A nanobody against an Arthrobacter HPt domain

The binder covers a helical surface of an HPt domain-containing protein from Arthrobacter, where hydrophobic side chains lie among serines, threonines and charged residues. Every structure and binding outcome here is a computed prediction, with no affinity measurement behind it.

Target sequence: MCGRPIDGQEGGSNMPKVAPLVSLEALRRLAAELEDEETCRTFVGSFIGTWDERQARLRQAIQASDAKAAMDVVLSVKVSSAMAGAGRLSQLAGNLQVMLLRLGEDIRTSCTMDLFEEIRACGCATMVQLQADYLEPQTGDRGI

Starting nanobody sequence: EVQLVESGGGLVQAGGSLRLSCVASGITFINGARAWYRQPPGNERDWVATILGGFAMYADSVKGRFTVSRDNAKNTLYLQMNSLEPEDTATYYCWDIDDNIWGQGTLVTVSS

Here is the predicted structure of the unmutated complex.
Amino acid sequence: MCGRPIDGQEGGSNMPKVAPLVSLEALRRLAAELEDEETCRTFVGSFIGTWDERQARLRQAIQASDAKAAMDVVLSVKVSSAMAGAGRLSQLAGNLQVMLLRLGEDIRTSCTMDLFEEIRACGCATMVQLQADYLEPQTGDRGI
Amino acid sequence: EVQLVESGGGLVQAGGSLRLSCVASGITFINGARAWYRQPPGNERDWVATILGGFAMYADSVKGRFTVSRDNAKNTLYLQMNSLEPEDTATYYCWDIDDNIWGQGTLVTVSS
């Protein structure tokens, strides 16, 4: 059993909402808090540029059943994604964090690898959207 | 090559304060995202705080007691820890998110 979020039907609207791939509102708020849009843009660029290494480290840690290394990477994905406005990636990383805590030391399972593949695919889509919508937007307000 | 070196750990009584430092070298994004994590003895590594530029976020367990700050002229990240509790006993790690580099840690022991 893969420990998926509540996929079964329950009364009422009880499924967690799927977080958006990218929230430009969240990025505008971050830039406003910083009072420094260039720092925000550089952070997003670095977030994109280090994604391949980060997801590869996570895959390797899971394949080696290295729970400490896997937890280190998944926590960094969760936090950095939240800061970058990548709520869906952050939510998936949070789901993996919960799974790793339940599994303890033996983390190399098909469920863990399935969730990793969701994270990898979501991360790739996230980086494309951040590049297109935040770093290189075609039209709109650039006064952020 | 980016390197991070933590210092400032030690033994302190409950209720006390301690300030950790993390000196970075080779950093290209001076105002970039950095974080503090901690690993209690026999337990998993826990997120403590993250800073990007001057904006900081904290884990609920340390909010109001810990403050992260940076001195870009010295390439140094600080963690001011106040009102320390025995549960804060851990090895504290500095992490540069943008370069994906971890320090080797500094031990903090809080005795009751």

Numbering runs sequentially along each chain and follows no antibody scheme. At the start, the binder's CDR1 lies against target Thr39, Thr42 and Phe43, while CDR2 covers target Leu30, Glu33, Leu34 and Met83. CDR3 hydrogen-bonds to target Ser46, Arg54 and Arg57, and the framework reaches target Asp72, Leu75 and Val79. Each mutant is built on the incumbent, the best design so far, and compared with it. All mutations are in the binder.

Mutant 1. Changing phenylalanine 29 to serine in CDR1 and aspartate 98 to asparagine in CDR3 is predicted to disfavor binding. The model cannot place this mutant reliably. In the incumbent, Phe29 rests on target Thr39, Thr42 and Phe43, and Asp98 hydrogen-bonds to target Ser46. Serine offers little of the ring's nonpolar surface, a plausible cost, though the two mutations cannot be separated. The starting design stays.

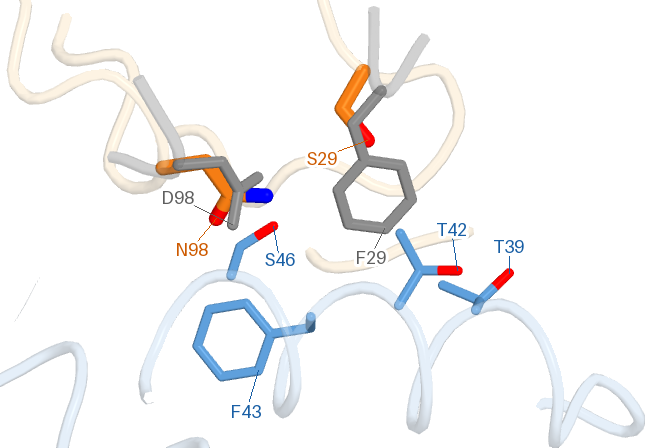
Aspartate 98 to asparagine and phenylalanine 29 to serine near target Thr39, Thr42, Phe43 and Ser46, with old side chains gray, new ones orange and target residues blue. These views use one predicted model apiece and draw its polar contacts as dashes; only those that persist from model to model count as bonds in the text.

Mutant 2. Upon mutating leucine 52 to phenylalanine in CDR2 and asparagine 100 to phenylalanine in CDR3, the complex is predicted to form less readily. Again no dependable structure emerges. Leu52 normally nestles among target Leu30, Leu34, Thr39, Phe43 and Met83, where a rigid ring may fit poorly. The other mutation removes the amide that hydrogen-bonds to target Arg57. Neither is kept.

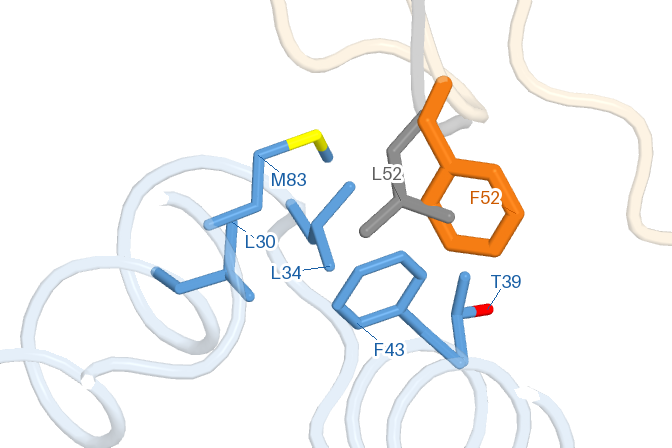
Leucine 52 to phenylalanine among target Leu30, Leu34, Thr39, Phe43 and Met83.

Mutant 3. With aspartate 98 to phenylalanine and asparagine 100 to tyrosine in place, the binder is predicted to bind much more tightly. Where Asp98 engaged only target Ser46, Phe98 spreads across target Phe43, Ser46, Phe47, Thr50, Arg54 and Ser80. Tyr100 trades a hydrogen bond to target Arg57 for nonpolar contact with that residue and with target Arg54, Val73 and Ser76. The backbone of binder Ile97 also switches its hydrogen bond from target Arg54 to Ser76. The added buried surface probably outweighs the lost polar bonds. This pair becomes the incumbent.

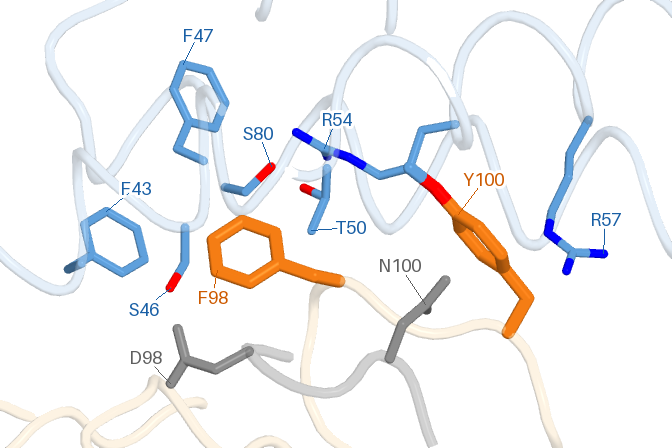
Aspartate 98 to phenylalanine and asparagine 100 to tyrosine, with the old binder laid onto the new pose, near target Phe43, Phe47, Arg54 and Arg57.

Mutant 4. Changing isoleucine 97 to leucine and phenylalanine 98 to asparagine within CDR3 strongly disfavors predicted binding. Ile97 had a backbone hydrogen bond to target Ser76 and leaned on target Ser80, whereas Leu97 merely grazes target Arg54 and Ser80. Of the phenylalanine's broad footprint, Asn98 retains only target Ser46. Loosening both neighbors at once likely leaves the loop poorly anchored. The incumbent stands.

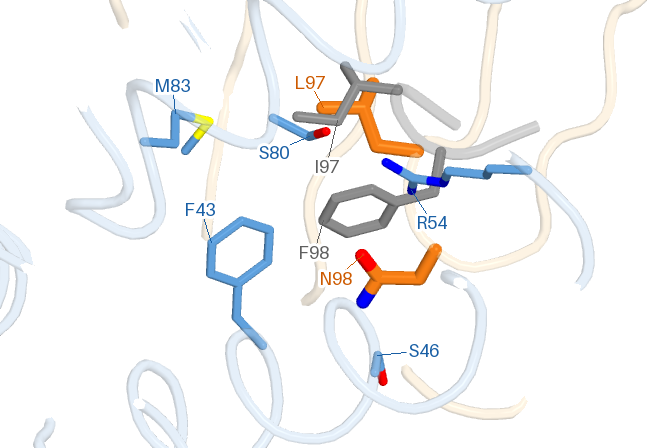
Phenylalanine 98 to asparagine and isoleucine 97 to leucine, with the old binder laid onto the new pose, near target Phe43, Ser46, Arg54 and Ser80.

Mutant 5. Upon mutating tryptophan 95 to tyrosine and phenylalanine 98 to serine, both in CDR3, the modelled complex forms far less readily. Its geometry is too uncertain to read. Serine cannot span the target surface from Phe43 to Arg54 as Phe98 does. Trp95 has no consistent target contact in the incumbent, but it might support the loop, so either mutation could be responsible. Both are dropped.

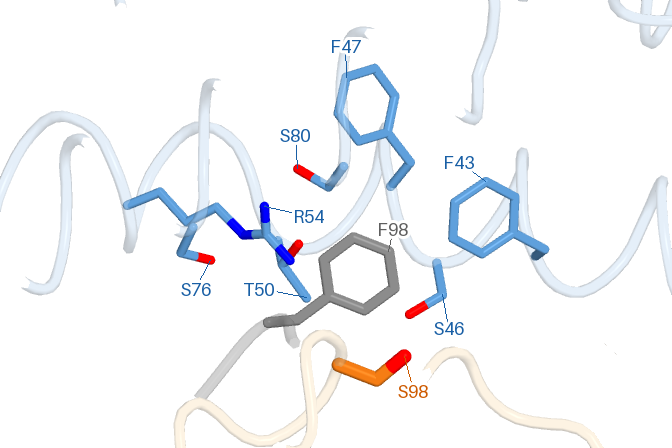
Phenylalanine 98 to serine near target Phe43, Ser46, Phe47, Thr50 and Arg54.

Mutant 6. With glycine 53 to serine in CDR2 and tyrosine 100 to leucine in CDR3, the binder is expected to bind more loosely. Position 53 only brushes target Leu34, before and after. Leu100 keeps target Arg57 and Val73 but lets go of Arg54 and Ser76. Elsewhere, binder Phe55 leaves target Leu34, hinting that replacing the flexible glycine disturbs CDR2. The incumbent is unchanged.

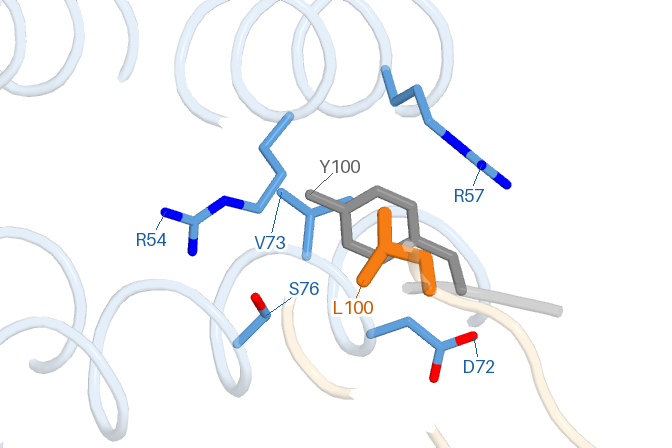
Tyrosine 100 to leucine near target Arg54, Arg57, Val73 and Ser76.

Mutant 7. Changing leucine 52 to isoleucine and phenylalanine 98 to tryptophan is predicted to disfavor binding heavily. Ile52 holds target Phe43 and Met83 but loses Leu34 and Thr39, perhaps because its earlier branch point changes its reach. Trp98 covers much the same ground as phenylalanine, minus target Thr50, so the larger ring gains no new partner. The salt bridge from binder Arg45 to target Asp72 also disappears. Neither mutation goes forward.

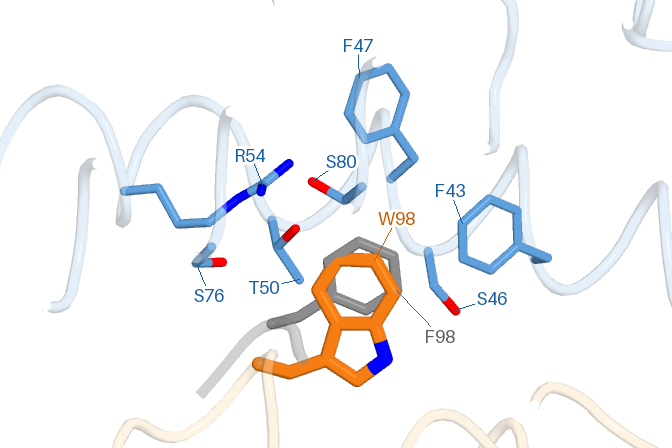
Phenylalanine 98 to tryptophan near target Phe43, Phe47, Thr50, Arg54 and Ser80.

Mutant 8. Upon mutating glycine 54 to serine and methionine 57 to proline in CDR2, the complex is expected to form less readily. Ser54 hydrogen-bonds to the backbone of target Leu34, which the glycine only skimmed. Pro57 gives up the methionine's contact with target Met83. Both mutations restrict the backbone, which may cost more than the new bond returns. The incumbent stays.

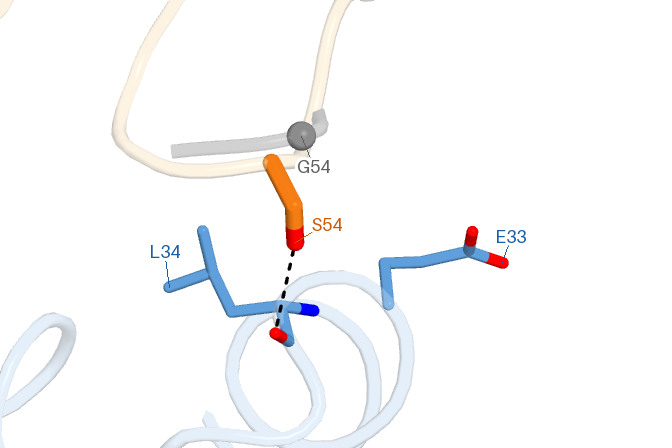
Glycine 54 to serine beside target Glu33 and Leu34.

Mutant 9. With methionine 57 to arginine and tyrosine 100 to alanine, the modelled binder binds more tightly. Binder Arg57 leaves target Met83 without finding a stable partner, and Ala100 makes only glancing contact where the tyrosine lay against target Arg54, Arg57, Val73 and Ser76. The mutated residues' own contacts therefore do not explain the gain. Binder Trp95, however, now settles on target Leu75, Ser76 and Val79, possibly because a small residue at 100 gives it room. This mutant takes over as incumbent.

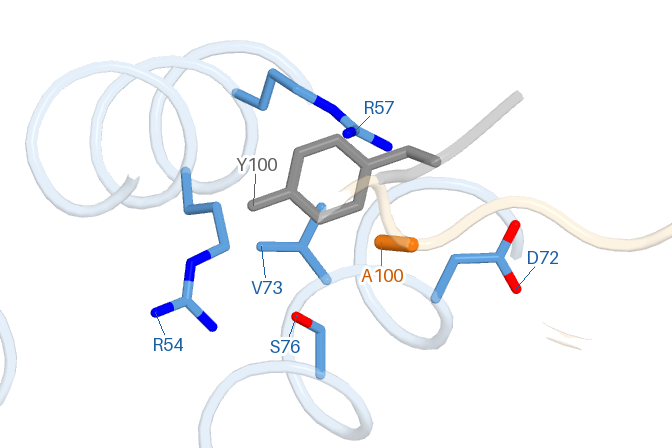
Tyrosine 100 to alanine near target Arg54, Arg57, Asp72, Val73 and Ser76.

Mutant 10. Changing phenylalanine 55 to tyrosine in CDR2 and alanine 100 to aspartate in CDR3 sharply disfavors computed binding. Tyr55 keeps target Glu33 and Leu34, adds Leu30 and hydrogen-bonds to Glu33. Asp100 turns a faint contact into a salt bridge with target Arg57. Yet binder Asp99 loses its backbone bond to that arginine, and binder Trp95 and Ile97 lift off target Val79. Polar groups must shed water to pair up, and the new bonds may not repay that cost and the disturbance to CDR3. The incumbent holds.

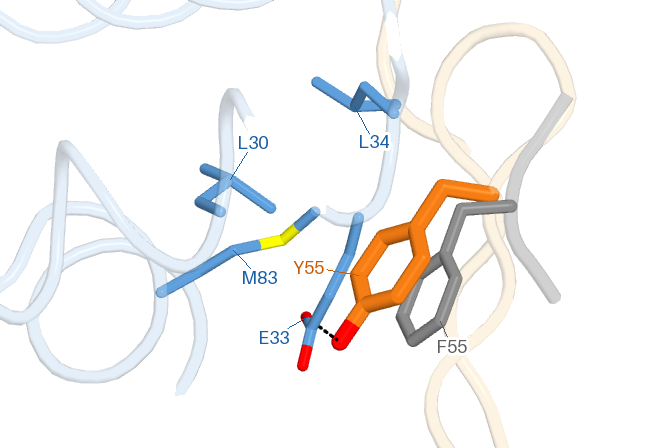
Phenylalanine 55 to tyrosine near target Leu30, Glu33, Leu34 and Met83.

Mutant 11. Upon mutating isoleucine 97 to leucine and phenylalanine 98 to threonine, the predicted complex forms less readily. The binder shifts on the target. Position 97 leaves target Ser76, Val79 and Ser80 for Phe43 and Ser46, and its backbone now bonds to target Arg54. Thr98 hardly reaches target Thr50. Leucine seems to move into part of the space the ring vacates, at the expense of its own anchorage. The pair is discarded.

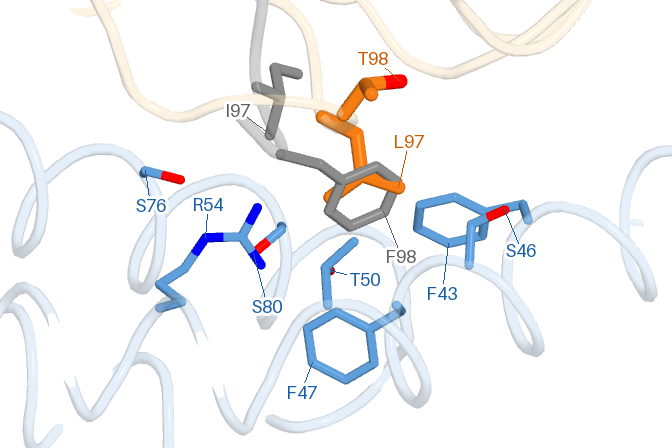
Isoleucine 97 to leucine and phenylalanine 98 to threonine near target Phe43, Ser46, Thr50, Arg54 and Ser76.

Mutant 12. With asparagine 31 to glutamine in CDR1 and phenylalanine 98 to asparagine, the binder is predicted to bind about as before. Gln31 exchanges contact with target Thr42 for a light touch on target Asp36 and Thr39. Asn98 hydrogen-bonds to target Ser46, lies against Phe47 and bonds through its backbone to target Arg54. Binder Phe29 meanwhile gains target Thr42, Phe43 and Ser46. Unlike in mutant 4, Ile97 is intact, and these contacts apparently make up for the ring. The incumbent remains.

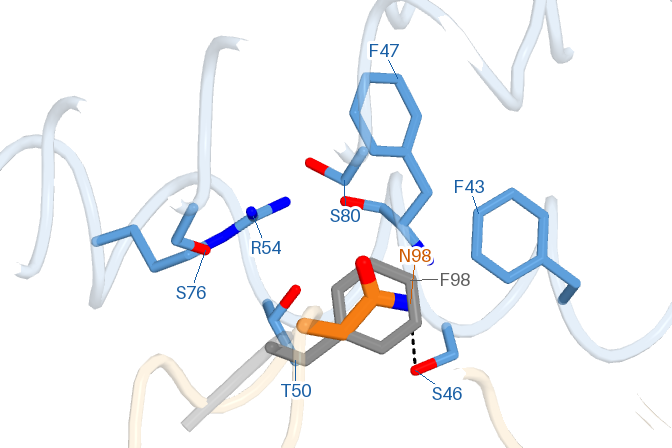
Phenylalanine 98 to asparagine near target Phe43, Ser46, Phe47 and Arg54.

Mutant 13. Changing phenylalanine 55 to histidine and phenylalanine 98 to asparagine has a roughly neutral influence on predicted binding. His55 hydrogen-bonds to target Glu33 but loses Leu34. Asn98 rests on target Phe43, Ser46 and Phe47, bonds to Ser46 and the Phe43 backbone, and uses its own backbone to engage target Thr50 and Arg54. Binder Phe29 again closes on target Thr42 and Phe43. A well-paired polar residue can seemingly stand in at 98, but the incumbent is not displaced.

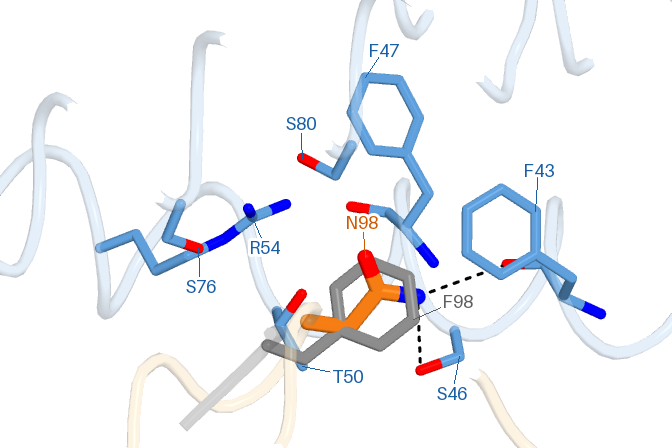
Phenylalanine 98 to asparagine near target Phe43, Ser46, Phe47, Thr50 and Arg54.

Mutant 14. Upon mutating alanine 33 to proline in CDR1 and phenylalanine 98 to arginine, the complex is predicted to form more readily. Pro33 keeps the alanine's contact with target Phe43 and extends to Met83. Arg98 covers less than the ring did, hydrogen-bonding to target Ser46 and resting on Thr50, while binder Phe29 gains target Thr42, Phe43 and Ser46. Proline may help by filling hydrophobic space and stiffening CDR1, although its effect is not isolated. Both mutations enter the incumbent.

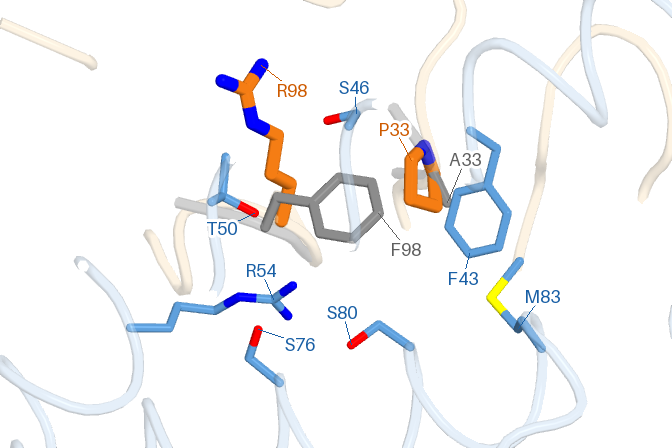
Phenylalanine 98 to arginine and alanine 33 to proline near target Phe43, Ser46, Thr50 and Met83.

Mutant 15. With arginine 57 to asparagine and alanine 100 to glutamine, the binder is expected to bind far more loosely. In the current incumbent, binder Arg57 forms a salt bridge with target Glu33, which the shorter, neutral asparagine does not replace. Gln100 leaves target Asp72 for Val73 and Ser76 and hydrogen-bonds to target Arg57. As in mutant 10, binder Asp99 loses its backbone bond to that arginine, suggesting that a polar side chain at 100 competes for it. Neither mutation is retained.

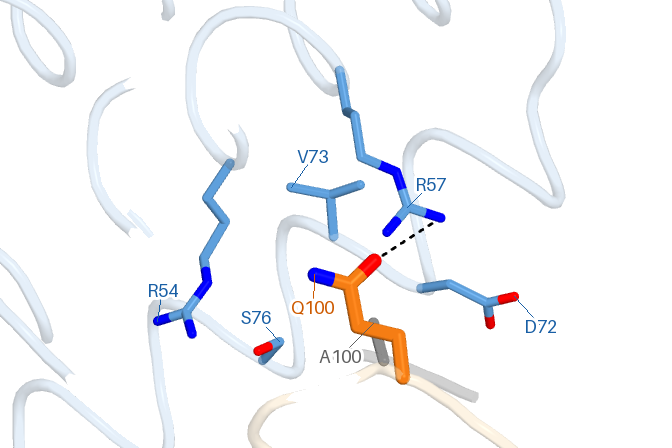
Alanine 100 to glutamine near target Arg57, Asp72, Val73 and Ser76.

Mutant 16. Changing phenylalanine 29 to threonine and leucine 52 to glutamine greatly disfavors predicted binding. No trustworthy docking results. The incumbent's Phe29 covers target Thr42, Phe43 and Ser46, and its Leu52 sits among target Leu30, Leu34, Phe43 and Met83. Making both polar probably strips much of the hydrophobic cover from target Phe43. The incumbent stands.

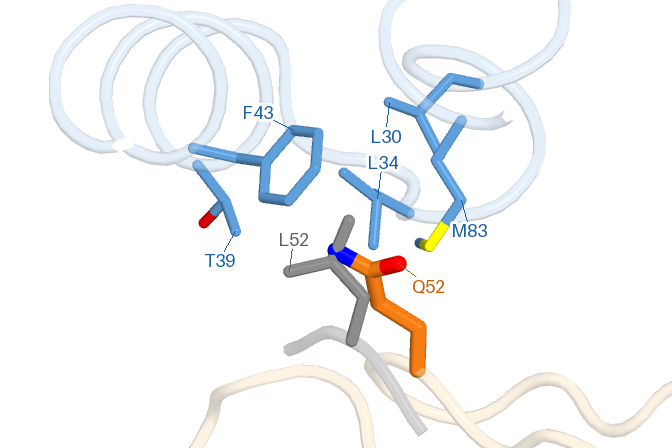
Leucine 52 to glutamine among target Leu30, Leu34, Phe43 and Met83.

Mutant 17. Upon mutating isoleucine 97 to asparagine and arginine 98 to phenylalanine, the modelled complex forms more readily. Asn97 gives up target Val79 but keeps the backbone bond to target Ser76, and its amide adds bonds to that serine's hydroxyl and backbone. Phe98 replaces the arginine's narrow contact, once more spanning target Phe43, Ser46, Phe47, Thr50, Arg54 and Ser80. A polar anchor beside a buried ring appears to suit this mixed surface. The mutant becomes the incumbent.

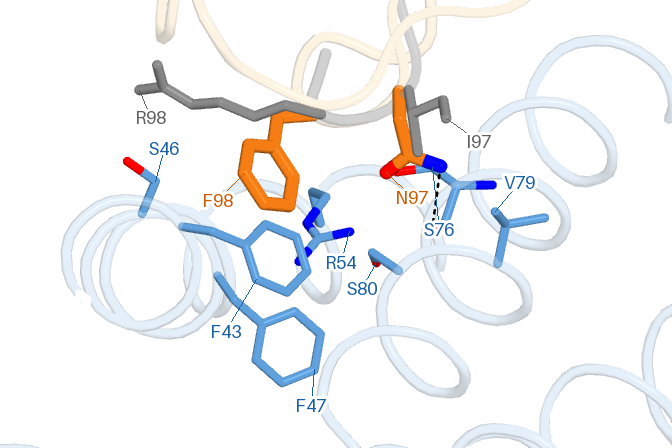
Arginine 98 to phenylalanine and isoleucine 97 to asparagine near target Phe43, Phe47, Arg54, Ser76 and Ser80.

Mutant 17 is the best design overall, with a confidently modelled interface and predicted binding far better than at the start. It carries alanine 33 to proline, methionine 57 to arginine, isoleucine 97 to asparagine, aspartate 98 to phenylalanine and asparagine 100 to alanine.

Final nanobody sequence: EVQLVESGGGLVQAGGSLRLSCVASGITFINGPRAWYRQPPGNERDWVATILGGFARYADSVKGRFTVSRDNAKNTLYLQMNSLEPEDTATYYCWDNFDAIWGQGTLVTVSS

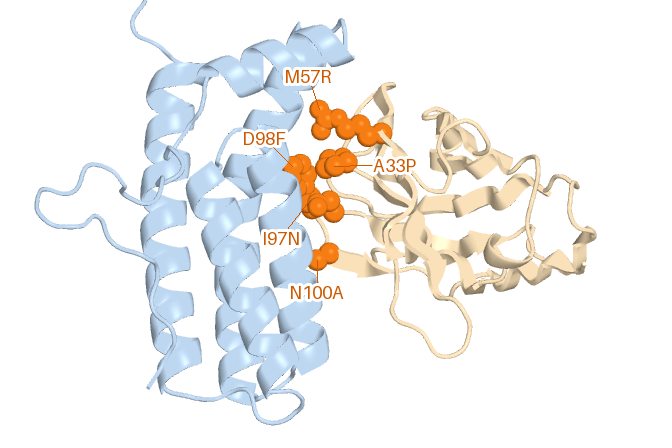
The whole final complex, with the target pale blue, the binder pale orange and side chains that differ from the start as orange spheres.

The predictions favor hydrophobic cover around target Phe43, supplied by binder Phe29, Pro33, Leu52 and Phe98. Leu52 also reaches target Leu30, Leu34 and Met83, with binder Phe55 beside it. Position 98 has some latitude: phenylalanine covers the surface broadly, while asparagine or arginine can serve when bonded to target Ser46 and backed by Phe29. Around this core, the models favor an amide at binder 97 for target Ser76, arginine at binder 57 for target Glu33, and tryptophans at binder 95 and 102 against target Asp72 and Leu75. Binder position 100 appears best kept small, leaving the backbone of binder Asp99 free to bond with target Arg57.

Because mutations come in pairs, the cautions are inferences. The predictions argue against small polar residues at binder 29, replacing Leu52 or the CDR2 glycines, leucine at 97, serine, threonine or tryptophan at 98, and aspartate or glutamine at 100. An added hydrogen bond or salt bridge does not seem worthwhile here if it unsettles the contacts around it.